# A nanobody interface with the 24 kD subunit of NADH:ubiquinone oxidoreductase

## The starting design

The starting design was a 122-residue nanobody (VHH) that lay against strands, loops and neighbouring helices of the NADH:ubiquinone oxidoreductase 24 kD subunit from Desulfomonile tiedjei. The target sequence may represent a single domain of that protein. All structures and binding effects described here were computed, and experiments might show something different.

Target sequence: MRVITVCVGSACHLKGSHEIIDYFKKAIKDARLDSEVELKGTFCMDKCTEGVNILIDEDPFHASSVDDAHQIFQTEILQKRK

Starting design: QVQLQESGGGLVQAGGSLRLSCAASGTIYNILSDGWYRQAPGKERELVAGISKDGRTVYADSVKGRFTISRDNAKNTVYLQMNSLKPEDTAVYYCAVIAFPDPDGTEMSLYWGQGTQVTVSS

Here is the predicted structure of the unmutated complex.
């Protein structure tokens, strides 16, 4: 089981984190990974000068857009499937 | 259709304590995290404390050691114990919840309470 955690933090990231969560929900469903990938949201202390904080398992990433989240999903989830 | 009701705000002298409560009700599929935000006049809303479903907590540096977030899962209620209060803690405090309304839903749901005023006099 792989875990994607999207951070909801400061006001500057509230909209972006919402959009990224919606993207990941759809991407997991479309790839039929519902039983292999868990999506979580959590509150965290973030910085407005960085993108939205994302963890895949324990590895940190930043996404400033849904396009960034798409690239992360491709490289870290889809290209690393068994 | 989550409804959040804050309580426990009020007027207190510096050095005092307050305990805020936020009860969640309505149709909720899965609560993933609870949090408290605050907004002072003329300032942006800021995250004060958060607690995840597994019990992990985060705190703003300005409140560490003075505030404690906790959750009663049986009551779907989150608490913020505020000790050693300072005038700079004066703000409207908002409860926030991250939840998914159902497994087939397309929207992450960040739910907000109406806010409760905390006023700390010097």
């Amino acid at each position: 089981m792989r875990v994607i955690t999207v951070c909801v933090g400061s006001a500057c990231h509230l909209k972006g984190s919402h959009e990224i969560i919606d993207y990941f929900k759809k991407a997991i469903k479309d790839a039929r990974l519902d039983s292999e990938v868990e999506l979580k949201g959590t509150f965290c202390m973030d910085k407005c000068t960085e993108g939205v904080n994302i963890l895949i398992d324990e590895d940190p990433f930043h996404a400033s857009s849904v396009d960034d989240a798409h690239q992360i999903f491709q490289t870290e989830i889809l290209q690393k499937r068994k | 259709q989550v409804q959040l009701q804050e309580s426990g705000g009020g007027l207190v002298q510096a050095g005092g304590s307050l305990r805020l409560s936020c009860a969640a009700s309505g149709t909720i599929y899965n609560i993933l995290s609870d949090g408290w935000y605050r907004q002072a006049p003329g300032k942006e809303r800021e995250l004060v404390a958060g607690i995840s479903k597994d019990g992990r907590t985060v705190y703003a540096d300005s409140v560490k050691g003075r505030f404690t977030i906790s959750r009663d899962n049986a009551k779907n209620t989150v608490y913020l114990q505020m000790n050693s209060l300072k005038p700079e803690d004066t703000a409207v405090y908002y409860c926030a919840v991250i939840a998914f309304p159902d497994p087939d839903g397309t929207e992450m749901s960040l739910y907000w309470g109406q806010g409760t005023q905390v006023t700390v006099s010097s």

Residues are numbered sequentially along each chain, without an antibody numbering scheme. The interface centred on target F43, which was surrounded by binder S33 from CDR1, Y37 and L47 from the framework, and A96, I98 and L110 from CDR3. Binder S33 formed hydrogen bonds with target T42 and the backbone of target G41, and binder Y37 bonded to the backbone of target G9. Further out, binder L32 lay against target K40, binder A60 against target M45, binder M108 against target I21 and binder W112 against target L14.

Each variant was made from the best design so far, called the baseline, and compared with it.

## CDR3 beside target I21

The M108L mutation was predicted to be tolerated, and the baseline stayed as it was. Leucine rested against target I21 as methionine had, which suggested that either hydrophobic side chain could cover this part of the helix.

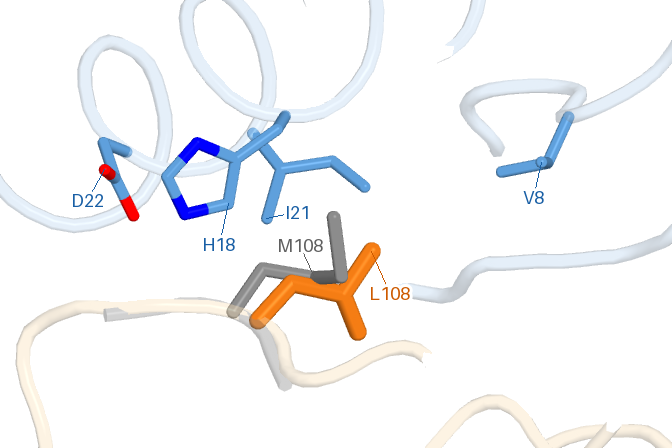
Binder M108L is shown with target V8, H18, I21 and D22, with the old side chain in gray, the new one in orange and target residues in blue. In every panel, a dashed line is a polar contact in that particular model; the text follows the consensus of the predictions, so the two can differ.

M108S, at the same position, was predicted to diminish binding and was not kept. The variant could not be placed reliably on the target, so its contacts were unknown. A plausible reading was that serine was too short and polar to cover target I21 as methionine and leucine did.

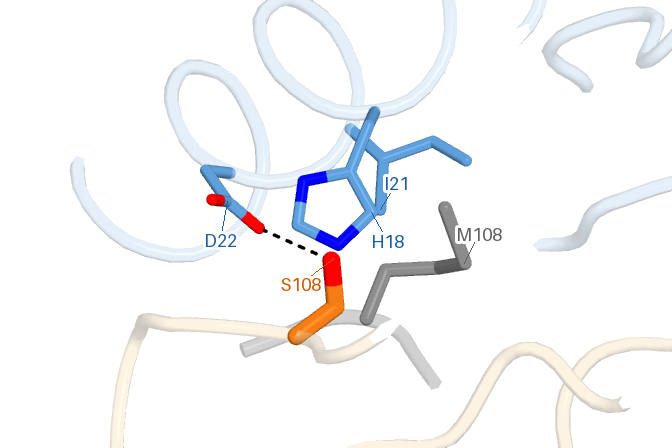
Binder M108S is shown beside target H18, I21 and D22.

## CDR1, CDR3 and the target surface from K25 to F43

G35F was predicted to be severely damaging and was discarded. Binder G35 had only grazed target F43, and with phenylalanine in its place no dependable binding arrangement emerged. Because glycine has no side chain, it may have left room for the target's ring that an added ring would take away.

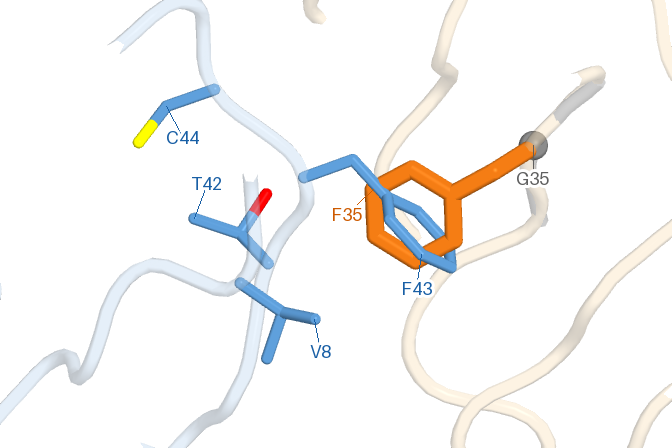
Binder G35F, laid onto the earlier design's pose, is shown with target V8, T42, F43 and C44.

Combining G35A with F100L left predicted binding about the same, and neither mutation was carried forward from this variant. Alanine made fuller contact with target F43 than glycine had, so there appeared to be room for a methyl group. Binder F100 had brushed target L39, whereas the leucine found no consistent partner. The two mutations could each have been neutral, or their effects could have cancelled.

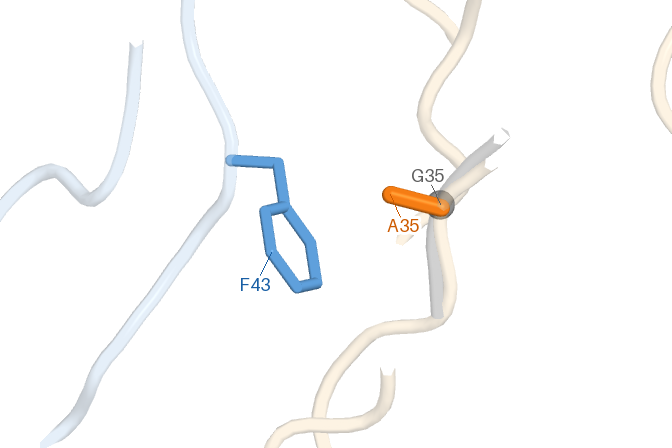
Binder G35A is shown next to target F43.

The T106W variant was predicted to be tolerated, with no gain over the baseline, and was not adopted. Threonine had been in marginal contact with target K25, and tryptophan only skimmed target K25 and D34. The large aromatic ring apparently found little to bury itself against on this charged edge.

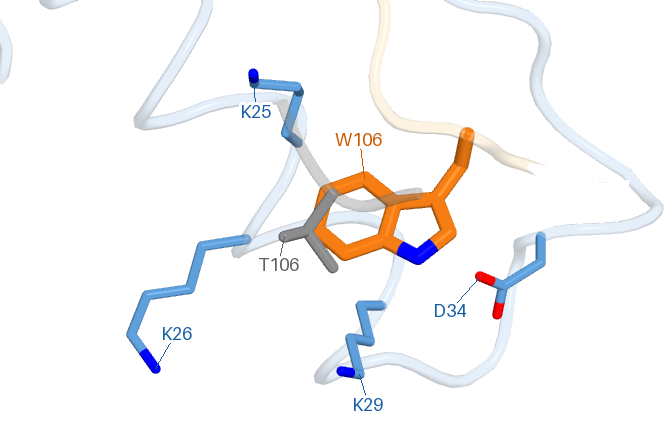
Binder T106W is shown with target K25, K26, K29 and D34, with the old binder laid onto the new pose.

Together, L32D and S33A were predicted to boost binding, and this variant became the baseline. Leucine 32 had leaned on target K40, whereas aspartate formed a hydrogen bond to the backbone of target G41. Alanine 33 gave up serine's bonds to target G41 and T42 but sat against target T42 and F43. The bond to the target backbone had thus moved to the neighbouring binder position. A carboxylate is a good acceptor for a backbone amide, and a methyl group suits an aromatic neighbour, but the contribution of each mutation was not isolated.

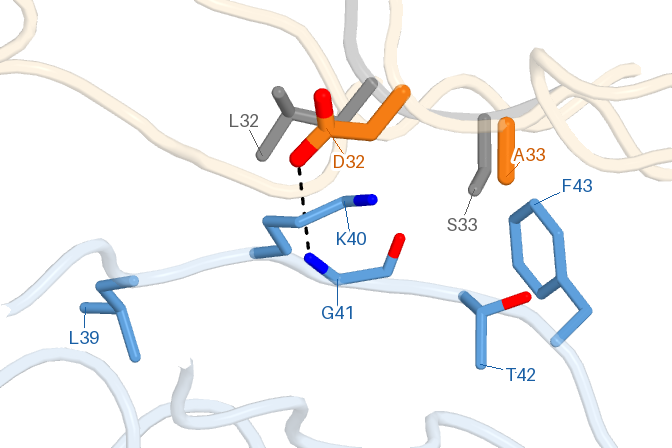
Binder S33A and L32D are shown with target L39, K40, G41, T42 and F43.

## The surroundings of target G41 and F43

G35Y was predicted to diminish binding sharply, leaving the baseline unchanged. Glycine's light contact with target F43 gave way to a complex that could not be modelled with confidence. The result echoed G35F and suggested that the bulk of the ring was the obstacle, with or without a hydroxyl group.

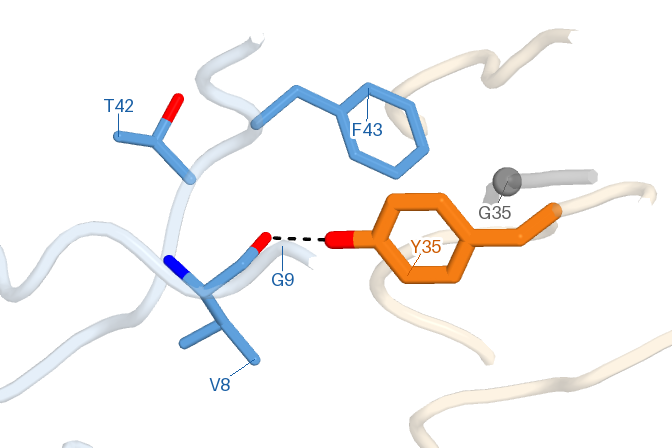
Binder G35Y is shown among target V8, G9, T42 and F43.

The pair S52I and L110T was predicted to be highly damaging and was dropped. Binder S52 had made only glancing contact with target T42, while binder L110 had lain against target F43. No reliable pose was obtained for the variant. Threonine may have removed hydrophobic cover from the target ring, or isoleucine may have crowded the adjacent strand, and the two possibilities could not be separated.

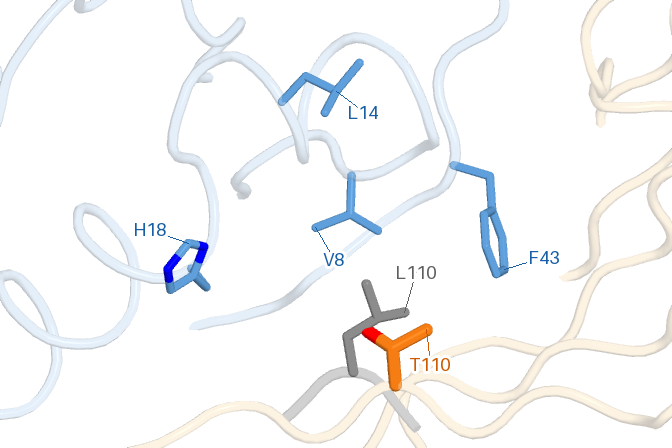
Binder L110T is shown with target V8, L14, H18 and F43.

A variant carrying D32S and A96S was predicted to diminish binding, so D32 and A96 were retained. Serine 32 still touched target G41 but lacked aspartate's hydrogen bond, and serine 96 had much less contact with target F43 than alanine had. A new bond from the backbone of binder L47 to target S10 evidently did not compensate. The loss could have reflected the missing bond at position 32, a hydroxyl placed beside a nonpolar ring, or both.

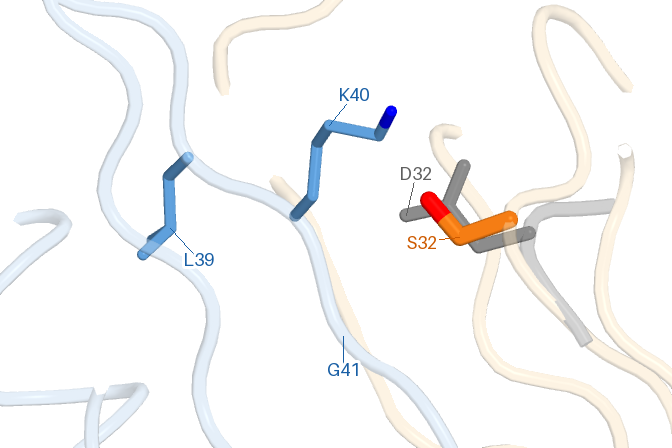
Binder D32S is shown beside target L39, K40 and G41.

## CDR3 across target I21, K25 and L39

F100L with E107H was predicted to be advantageous, and both mutations entered the baseline. Where phenylalanine had scarcely reached target L39, leucine settled against target I21, L39 and K40. Position 107 remained in slight contact with target K25. Elsewhere, binder S109 gained a hydrogen bond to target K25, and binder A33 lost its contact with target T42.

The branched leucine may have fitted between helix and strand better than a flat ring. However, it had made no such contacts when paired with G35A on the starting design, so the gain could not be assigned to F100L alone.

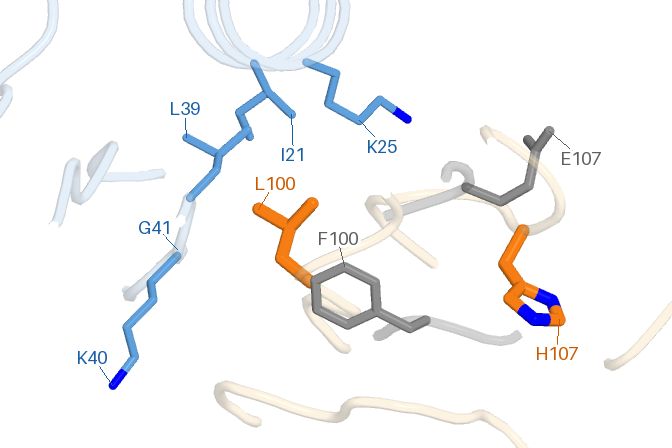
Binder F100L and E107H are shown with target I21, K25, L39, K40 and G41, with the old binder laid onto the new pose.

L100E was predicted to be damaging and was not retained. Glutamate kept only a faint contact with target L39 in place of leucine's packing against target I21, L39 and K40, and the bond from binder S109 to target K25 disappeared. Binder A33 regained target T42 and binder M108 reached target L39, without restoring the balance. A charged group was probably a poor match for this largely nonpolar patch.

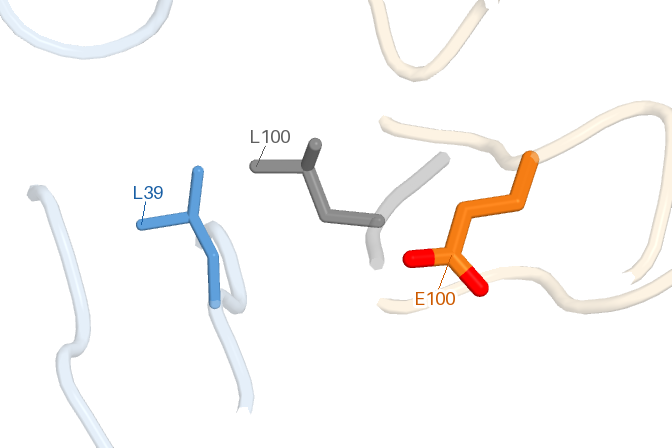
Binder L100E is shown next to target L39, with the old binder laid onto the new pose.

When L100H and L110M were introduced together, they were predicted to be tolerated, and the baseline stood. Histidine lost most of leucine's contacts, only brushing target L39. Methionine 110 pressed against target V8, L14 and F43, whereas leucine in this baseline had only lightly touched V8 and F43. Binder L47 gained contact with target G9 and binder M108 with target I21, while target K25 exchanged its hydrogen bond with binder S109 for one with the backbone of binder T106. Gains and losses may have offset each other, or neither may have mattered much.

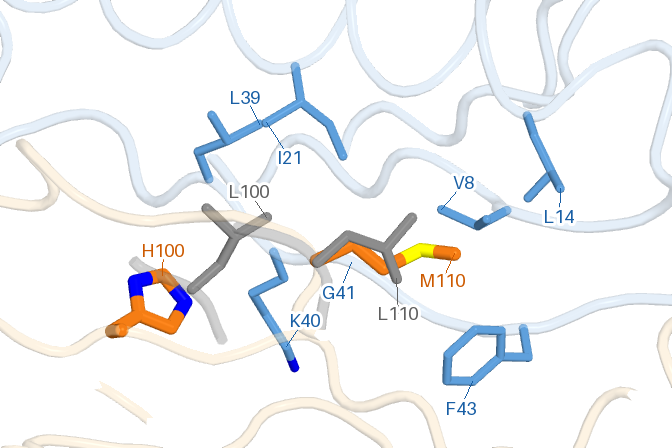
Binder L100H and L110M are shown with target V8, L14, I21, L39, K40, G41 and F43.

## The binder face over target F43 and M45

G35V combined with I98W was predicted to diminish binding greatly, and the variant was set aside. Binder G35 had sat at the very edge of target F43, and binder I98 had spanned target V8, G41, T42 and F43. The variant had no trustworthy pose. Both mutations added volume at the centre of the interface, so crowding was a likely cause, although either could have been responsible.

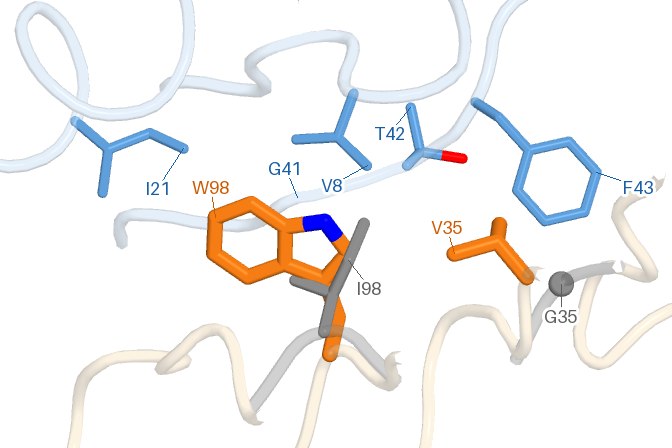
Binder I98W and G35V are shown with target V8, I21, G41, T42 and F43.

For G35W with Y59W, the predicted effect was severely damaging, and neither was kept. The original residues had made only slight contacts, G35 with target F43 and Y59 with target M45, and the variant's placement was uncertain. Tryptophan at position 35 would fit the pattern set by phenylalanine and tyrosine, but the effect of Y59W itself remained unknown.

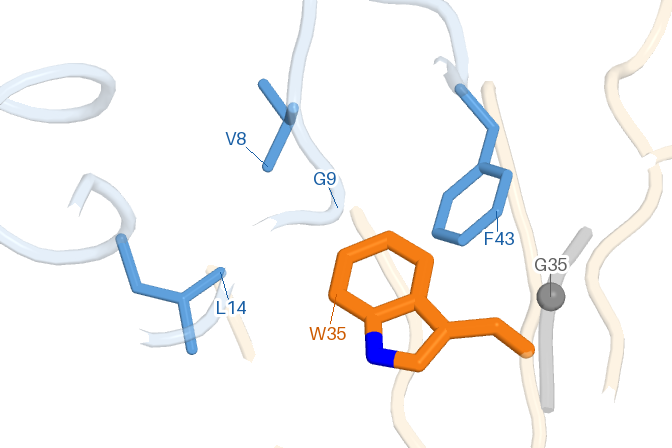
Binder G35W is shown among target V8, G9, L14 and F43.

## CDR3 from target K25 to F43

The D102E and S109L variant was predicted to diminish binding and did not replace the baseline. Binder D102 had formed a salt bridge with target K25, and binder S109 a hydrogen bond with the same lysine. Neither replacement held a stable target contact, although binder A33 regained target T42. Glutamate preserved the charge, but its extra length may have misplaced the carboxylate, and leucine may have been too bulky for its site.

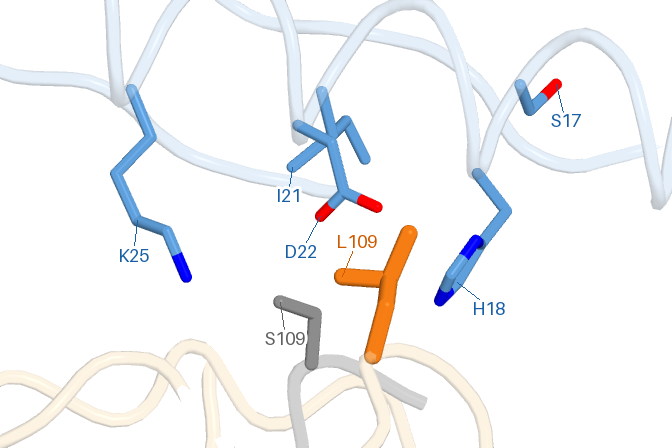
Binder S109L is shown with target S17, H18, I21, D22 and K25.

L100N was predicted to be tolerated, and leucine stayed in the baseline. Asparagine kept none of leucine's contacts with target I21, L39 and K40, and binder S109 lost its bond to target K25. Binder M108, however, took up contact with target L39 and K40 and bonded through its backbone to target K25. The loop therefore seemed able to compensate for a neutral polar residue at position 100. By inference, the cost of L100E had owed more to glutamate's charge or shape than to the absence of leucine.

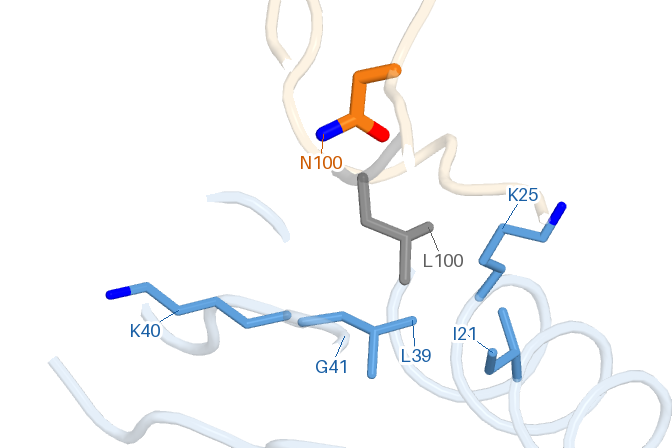
Binder L100N is shown with target I21, K25, L39, K40 and G41.

The prediction for A96V was that it was probably damaging, and it was not carried forward. Valine contacted target F43 as alanine had, and binder V58 also reached that ring. Meanwhile, binder L47 lost target C44, and binder L100 lost target L39 and K40. Extra bulk near the centre may have shifted the binder enough to loosen contacts further out.

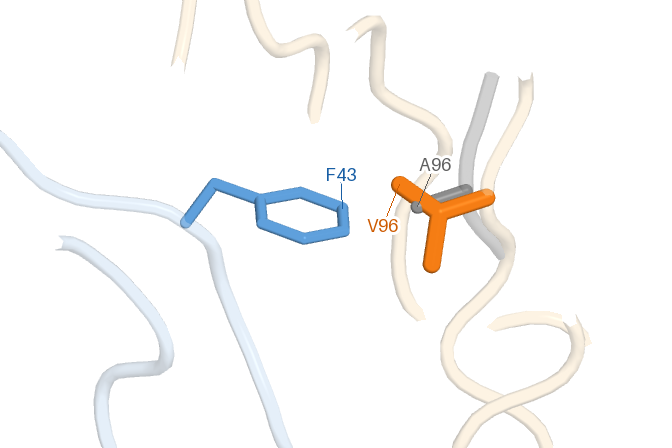
Binder A96V is shown next to target F43.

S109A was predicted to boost binding and was taken into the baseline. Serine's hydrogen bond to target K25 was replaced by packing of the alanine against target I21. As the only mutation in this variant, it could be credited with the gain. A bond to an exposed lysine competes with water and may have been worth less than a small nonpolar contact. Leucine at this position, tested alongside D102E, had made no lasting contact, which suggested that small size also mattered.

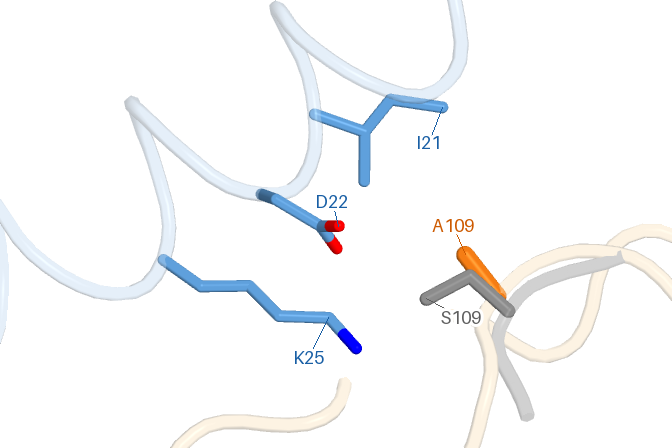
Binder S109A is shown beside target I21, D22 and K25.

## The final design

The best design overall carried L32D, S33A, F100L, E107H and S109A. Together these mutations were predicted to be strongly advantageous relative to the starting design, and the interface was modelled with confidence.

Final design: QVQLQESGGGLVQAGGSLRLSCAASGTIYNIDADGWYRQAPGKERELVAGISKDGRTVYADSVKGRFTISRDNAKNTVYLQMNSLKPEDTAVYYCAVIALPDPDGTHMALYWGQGTQVTVSS

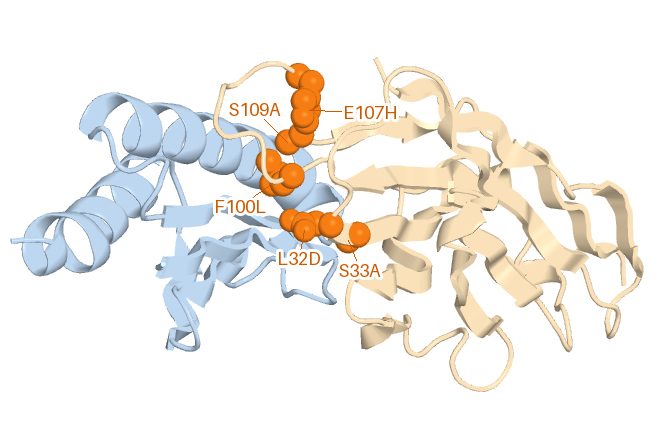
The whole final complex is shown with the target in pale blue, the binder in pale orange and the side chains that differ from the start as orange spheres.

## What the target wants from a binder

The predictions favored a close-fitting, mostly nonpolar pocket around target F43, lined in the final design by binder A33, Y37, L47, A96, I98 and L110. Framework residues extended this surface, with binder Y37 and W112 on target L14, binder L47 and A60 on target M45, and binder Y37 bonded to the backbone of target G9. Those framework positions were never varied. Binder position 35 needed to stay small, as glycine or possibly alanine, and alanine was the best-supported choice at position 96. At position 110, the predictions accepted leucine or, in a paired variant, methionine.

Along the target strand, the favored combination was binder D32, bonded to the backbone of target G41, with alanine beside it. Toward the helix, the predictions favored a small nonpolar residue at binder position 109 against target I21. Leucine at binder position 100 covered target I21, L39 and K40, although asparagine was tolerated. A hydrophobic residue at binder position 108 was preferred in the starting design, even though it was not among the main final contacts. Target K25 was held by a salt bridge from binder D102 and a hydrogen bond from the backbone of binder H107.

The clearest feature to avoid was an aromatic side chain at binder position 35. The predictions also disfavored glutamate at position 100, serine at 108 and probably valine at 96. D32S, A96S, S52I, L110T, G35V, I98W, D102E and S109L occurred only in disfavored pairs, so each warranted caution without being individually ruled out.